Target, a chalcone isomerase domain-containing protein from a Flavobacteriales bacterium: MKNALLIISLFFAVLTSNAQKKIAGIEIPTKVNFNETNLELNGAGVRTKYMMDMYVGGLYLTAKNNNGILVMNEDKTMAIKLQIVSSLITTKKMVDAVDEGFKKSTKGKQAELKTEIDKFKAVFSPEIKENDIYDFVYIPEKGTVIYKNSKPVTTIKGLEFKKALFGIWLCSEPADSGLKAAMLGK

Starting design, a 70-residue minibinder: SKEALRREMEEALREYKAEVKRLGLEGNGRARAIYAFYKNMAENVDNYTEDELAEALESLRFTVRRLKAQ

Co-folded model of the target and the binder:
Amino acid sequence: MKNALLIISLFFAVLTSNAQKKIAGIEIPTKVNFNETNLELNGAGVRTKYMMDMYVGGLYLTAKNNNGILVMNEDKTMAIKLQIVSSLITTKKMVDAVDEGFKKSTKGKQAELKTEIDKFKAVFSPEIKENDIYDFVYIPEKGTVIYKNSKPVTTIKGLEFKKALFGIWLCSEPADSGLKAAMLGK
Amino acid sequence: SKEALRREMEEALREYKAEVKRLGLEGNGRARAIYAFYKNMAENVDNYTEDELAEALESLRFTVRRLKAQ
Repeated sequence: MKNALLIISLFFAVLTSNAQKKIAGIEIPTKVNFNETNLELNGAGVRTKYMMDMYVGGLYLTAKNNNGILVMNEDKTMAIKLQIVSSLITTKKMVDAVDEGFKKSTKGKQAELKTEIDKFKAVFSPEIKENDIYDFVYIPEKGTVIYKNSKPVTTIKGLEFKKALFGIWLCSEPADSGLKAAMLGK
Repeated sequence: SKEALRREMEEALREYKAEVKRLGLEGNGRARAIYAFYKNMAENVDNYTEDELAEALESLRFTVRRLKAQ
């Protein structure tokens, strides 16, 4: 009786302790599965502007890693989840931020990826709503699959696009240095 | 103009302060930090573009509306 109760208690505790992490009032999963690959939350943080929380961002990897340059450049399955927490984010504001992000992550060579970048930016049309969830999931040889609210929207091929996209958050001039640090577990 | 945006920001700050008082948040650290951020911006408008000031004002007004809904 004691051993059966201990086993059941330990089993339920393990399942519940790994399900969710709360950041900025948002519950973000600590594990995700995409295309039969299990990923674990490496770290999560908040993009802020003018003292206002804009979105929660989480980085998912197959194994913990705190080296942003290595992570952005590797040909390995990884994901970033963004959950919109502000009703002030519009398609235009996001597209403008993404354009600036690609300029930084490609060190001014974003024209070489114009087709891919235009395809990515289109996922934010016609509108962005508070609580929308975007998942950017890179899978080697397949490309980067973009999900909106758990539904696949498009797939963008190419390792160079993957490096540029994830570099928005992980390169030496990231969109938000606090968010980069949090995504890397720092 | 930056002067017009400064005046609108000061008005929104007065509304913010009134809502913070109504909600009993005068001692709240985040409420104080928000006030200090926008007050400093309004006192230094020449350090910002008009677009930056307008965007910040939009964010402050949104915050005031959120407080009024509580």

The binder's second and third helices meet target residues Tyr50, Met51, Met52 and Leu88, a largely hydrophobic patch flanked by the positively charged Lys49 and Lys93. All structures and binding effects here are computed, not measured.

## Candidate 1

Q: What happens on changing the binder's phenylalanine 37 to tyrosine and glutamate 58 to glutamine?

A: The predicted effect is negative. Phe37 lay against target Tyr50 and Met51, and Glu58 paired with target Lys93. Glutamine cannot form that salt bridge, but without a reliable pose the cause is uncertain.

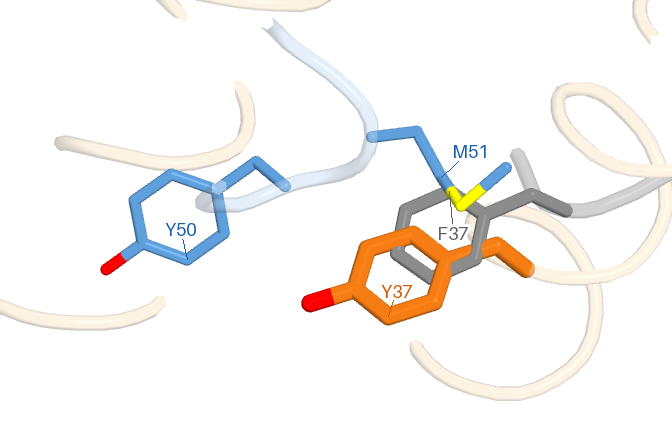
Phenylalanine 37 to tyrosine, with the old side chain gray, the new one orange, and target Tyr50 and Met51 blue. Dashes in these pictures mark polar contacts in a single prediction; a bond that most other predictions lack is treated as absent in the text.

## Candidate 2

Q: What about glutamate 55 to proline with phenylalanine 62 to leucine?

A: The pair is predicted to be deleterious. Glu55 engaged target Lys49 and Tyr50, while Phe62 covered target Met52 and Leu88. The candidate cannot be placed confidently; proline may disrupt the third helix.

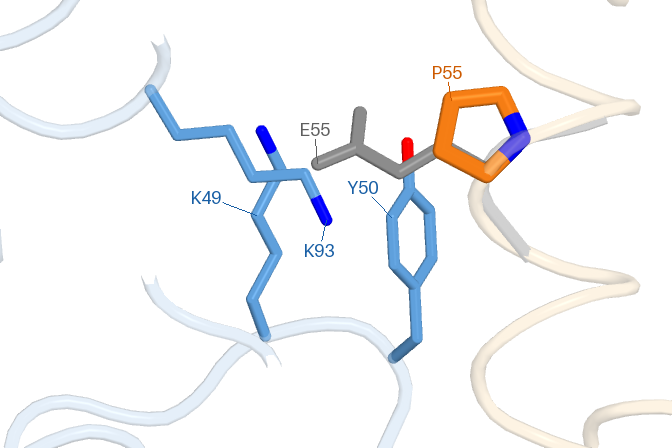
Glutamate 55 to proline, overlaid on the parent's pose near target Lys49 and Tyr50.

## Candidate 3

Q: And glutamate 55 to serine with phenylalanine 62 to alanine?

A: These changes are predicted to destabilize the complex. No dependable pose emerges, perhaps because a salt bridge and a large packing surface disappear together.

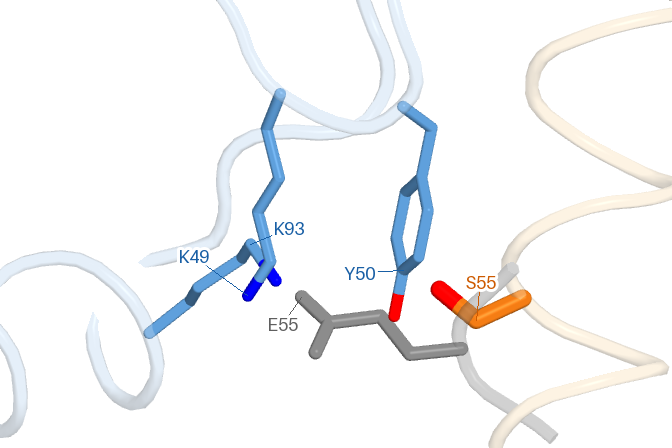
Glutamate 55 to serine near target Lys49, Tyr50 and Lys93.

## Candidate 4

Q: How do serine 59 to isoleucine and phenylalanine 62 to glutamate fare?

A: The modelled interface improves greatly, and this becomes the parent sequence for further changes. Ser59 touched only target Met52; Ile59 also reaches Lys49, Tyr50 and Leu88, plausibly filling a hydrophobic gap. Glu62 keeps the packing against target Met52 and Leu88 and hydrogen-bonds to Ser87.

The binder shifts, bringing its Arg30 to target Phe11 and Asp53 and packing its Tyr38 against target Tyr50. Neither change can be credited alone.

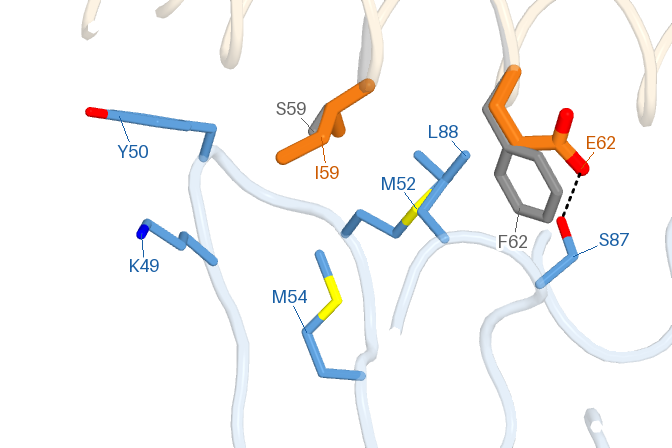
Serine 59 to isoleucine and phenylalanine 62 to glutamate near target Tyr50, Met52, Ser87 and Leu88, with the old binder overlaid on the new pose.

## Candidate 5

Q: What follows from isoleucine 34 to tyrosine and glutamine 70 to leucine?

A: The predicted effect is strongly negative. Position 34 still meets target Met51, and position 70 adds target Ile7 to its contact with Ala4. These contacts do not explain the decline.

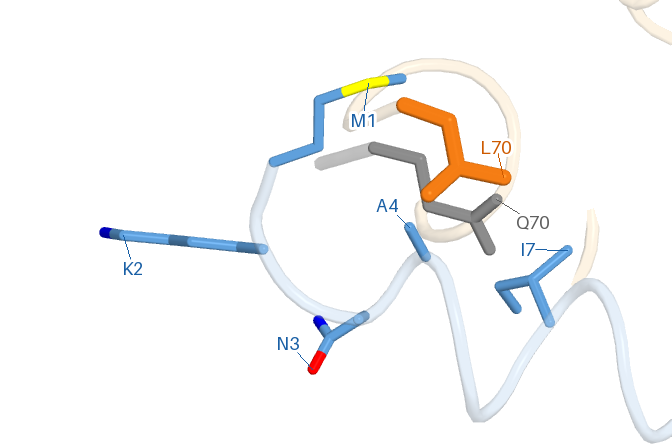
Glutamine 70 to leucine near target Ala4 and Ile7.

## Candidate 6

Q: What about asparagine 28 to serine with glutamate 55 to aspartate?

A: The modelled interface deteriorates. The pose moves, and binder positions 28 and 30 both lose target Phe11. In this pose the shorter Asp55 misses the salt bridge to target Lys49 and only grazes Tyr50. Either change could be responsible.

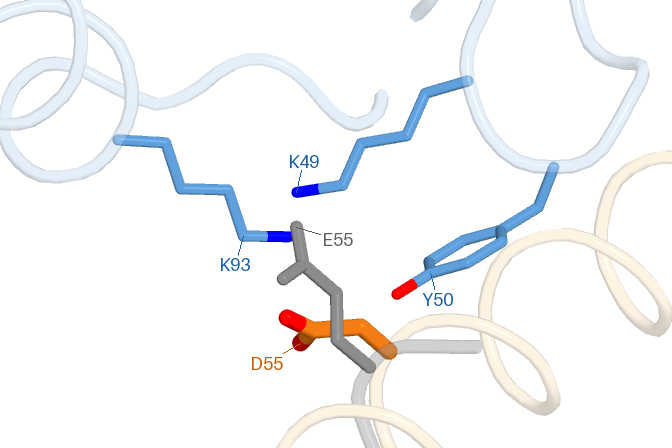
Glutamate 55 to aspartate near target Lys49 and Tyr50.

## Candidate 7

Q: What do glutamate 50 to aspartate and threonine 63 to phenylalanine do?

A: They are predicted to be beneficial, and both enter the parent sequence. Thr63 only brushed target Met52, whereas Phe63 rests on Met51 and Met52. Aromatic rings suit methionine, making this the likelier contributor, since binder position 50 has no stable contact either way. Binder Arg66 trades target Glu130 for Met52, while contacts with target Asp53 and Ala4 lapse.

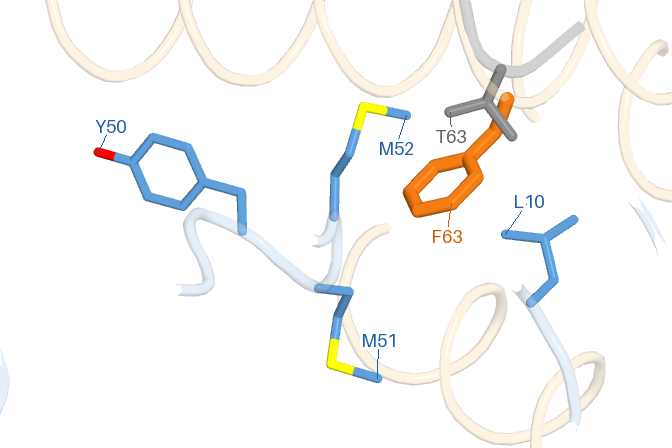
Threonine 63 to phenylalanine near target Met51 and Met52.

## Candidate 8

Q: How do phenylalanine 37 to leucine and glutamate 62 to alanine fare?

A: Together they are predicted to be neutral, and neither is retained. Leu37 still meets target Tyr50 and Met51, suggesting a ring is dispensable there. Ala62 keeps target Met52 but loses Leu88, and binder Glu55 stops packing against target Tyr50.

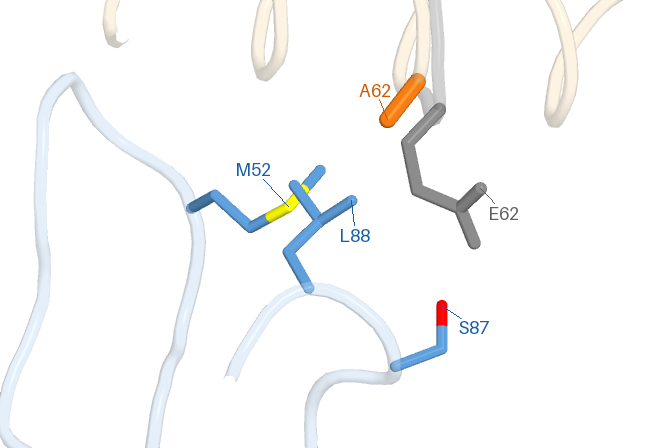
Glutamate 62 to alanine near target Met52, Ser87 and Leu88.

## Candidate 9

Q: What about phenylalanine 37 to aspartate with glutamate 55 to glutamine?

A: The modelled interface deteriorates sharply. The binder shifts, and position 37 loses target Tyr50, leaving a probably unwelcome charge against Met51. Gln55 still touches target Lys49 and Tyr50, but the salt bridge is gone.

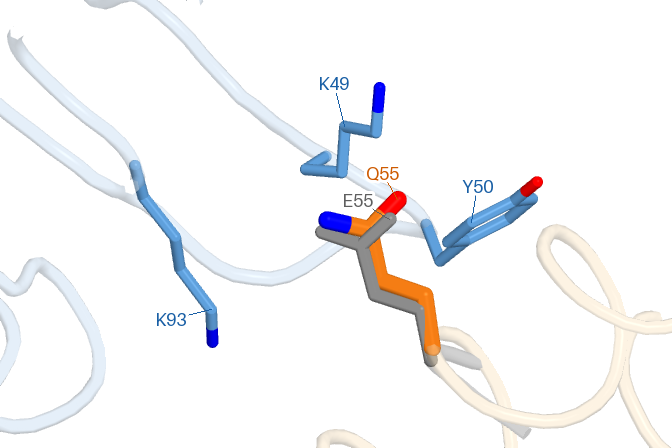
Glutamate 55 to glutamine near target Lys49 and Tyr50.

## Candidate 10

Q: What follows from glutamate 55 to alanine and glutamate 58 to arginine?

A: This is predicted to destabilize the complex greatly. The salt bridges to target Lys49 and Lys93 both vanish. Ala55 scarcely reaches target Tyr50, and Arg58 puts a positive charge near target Lys93, probably adding repulsion.

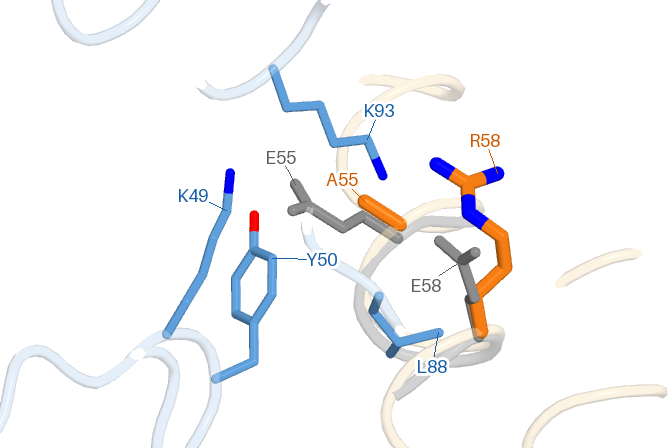
Glutamate 55 to alanine and glutamate 58 to arginine near target Lys49, Tyr50, Leu88 and Lys93.

## Candidate 11

Q: What happens with phenylalanine 37 to leucine, glutamate 55 to aspartate and arginine 66 to lysine?

A: The predicted effect is positive, and all three join the parent sequence. Leu37 preserves contact with target Tyr50 and Met51, as Lys66 does with target Met52. Asp55 gives up glutamate's packing but here keeps the salt bridge to target Lys49, and binder Ala33 gains target Met51. Aspartate 55 also appeared in candidate 6, so its value may depend on the surrounding sequence.

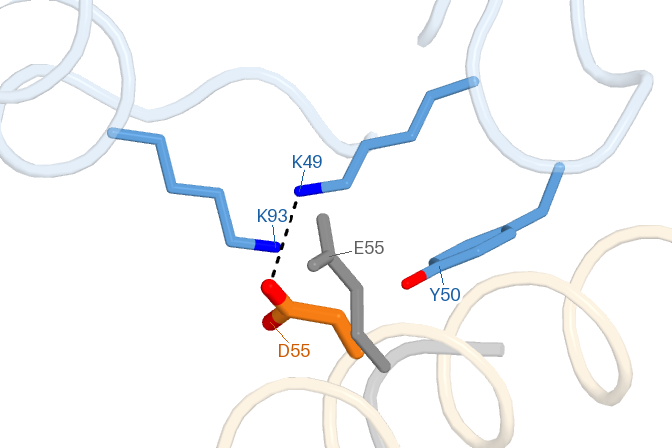
Glutamate 55 to aspartate near target Lys49, Tyr50 and Lys93.

## Candidate 12

Q: And arginine 30 to asparagine, glutamate 52 to glutamine and glutamate 62 to alanine?

A: The combination is predicted to be deleterious. Binder positions 52 and 62 keep their contacts, and Asp55 gains packing against target Lys49 as the pose moves. Position 30, however, loses its hydrogen bond to the backbone of target Met51, plausibly because asparagine is too short.

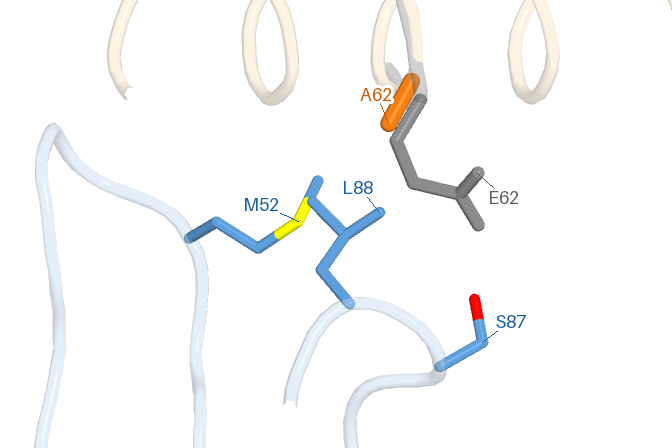
Glutamate 62 to alanine near target Met52 and Leu88.

## Candidate 13

Q: What do leucine 37 to alanine and phenylalanine 63 to leucine do?

A: Their predicted effect is strongly negative. Ala37 loses target Tyr50 and hardly reaches Met51, while Leu63 retains only target Met52. The binder shifts, separating its Ala33 from target Met51 and its Ile59 from target Met54. These smaller side chains apparently leave the patch poorly covered.

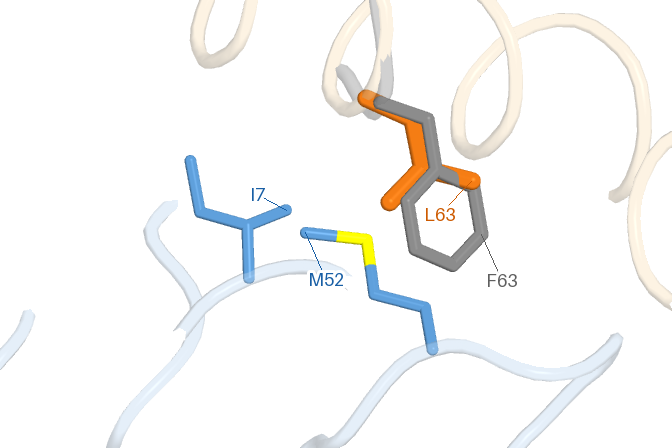
Phenylalanine 63 to leucine near target Ile7 and Met52, with the old binder overlaid on the new pose.

## Candidate 14

Q: How do alanine 33 to tyrosine and aspartate 55 to glutamine fare?

A: They are predicted to be highly deleterious. Tyr33 stays against target Met51, which binder Arg30 now packs against too. Gln55 touches target Lys49 without a salt bridge. The lost charge is a plausible cause, though tyrosine's bulk may contribute.

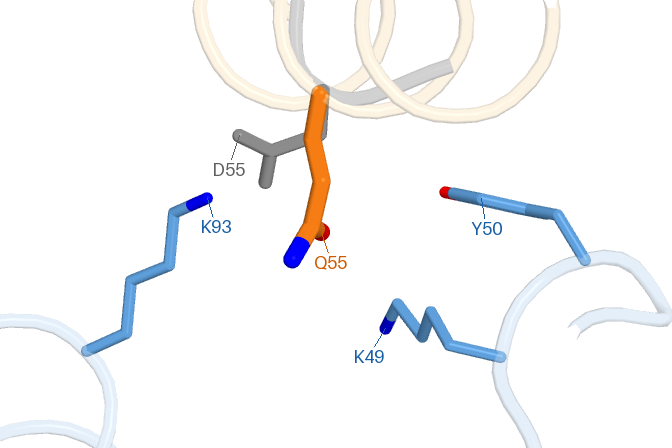
Aspartate 55 to glutamine near target Lys49 and Tyr50.

## Candidate 15

Q: What about leucine 37 to valine with phenylalanine 63 to histidine?

A: The modelled interface deteriorates. His63 keeps target Met51 and Met52 and adds a hydrogen bond to the Tyr50 backbone. However, Val37 loses target Tyr50, and binder Ala33 loses target Met51. The new bond seemingly cannot offset the thinner packing.

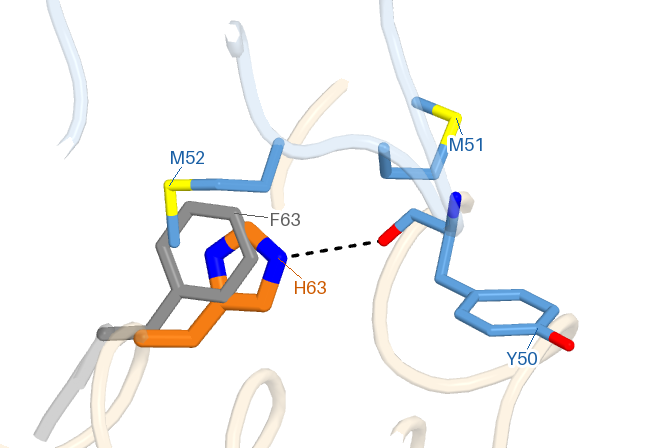
Phenylalanine 63 to histidine near target Tyr50, Met51 and Met52.

## Candidate 16

Q: What follows from leucine 37 to methionine, glutamate 52 to tyrosine and isoleucine 59 to glutamine?

A: These are predicted to destabilize the complex severely. Ile59 contacted target Lys49, Tyr50, Met52, Met54 and Leu88, so a polar replacement is a natural suspect, but no trustworthy pose is available to check this.

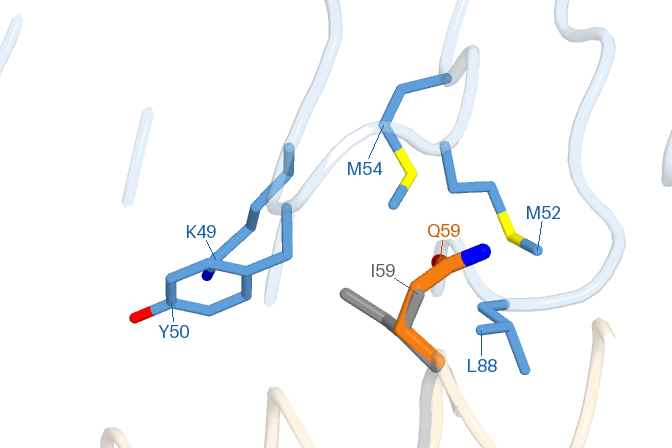
Isoleucine 59 to glutamine, overlaid on the parent's pose near target Tyr50, Met52, Met54 and Leu88.

## What this target wants

Candidate 11 is the best design, with a predicted interface far better than the starting one: SKEALRREMEEALREYKAEVKRLGLEGNGRARAIYALYKNMAENVDNYTDDELADALEILREFVRKLKAQ

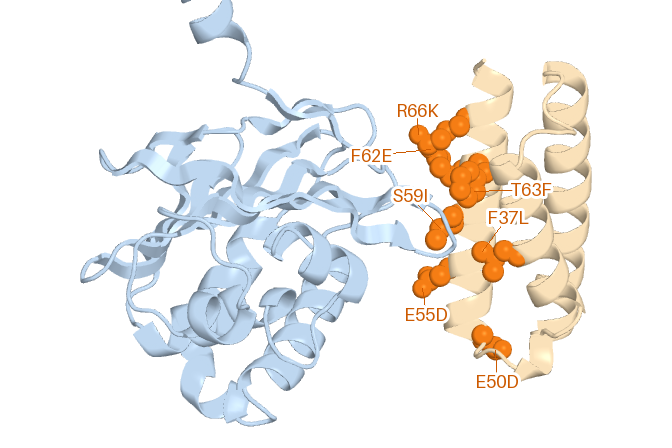
The final complex, with the target pale blue, the binder pale orange, and side chains that differ from the start as orange spheres.

The predictions favor close hydrophobic coverage of target Tyr50, Met51, Met52 and Leu88. On the binder, that means isoleucine at the central position 59, phenylalanine at 63, and leucine or phenylalanine at 37, supported by Ala33, Ile34, Met41 and Ala56. Position 62 appears more tolerant.

Around this core, they favor acidic binder residues at 55 and 58, paired with target Lys49 and Lys93 respectively. Binder Arg30 and Tyr38 supply hydrogen bonds to the target backbone at Met51 and Tyr50.

They disfavor an uncharged residue at 55, a positive one at 58, glutamine at 59, and small or charged side chains at 37. Because every candidate combines changes, these preferences for individual positions remain inferences.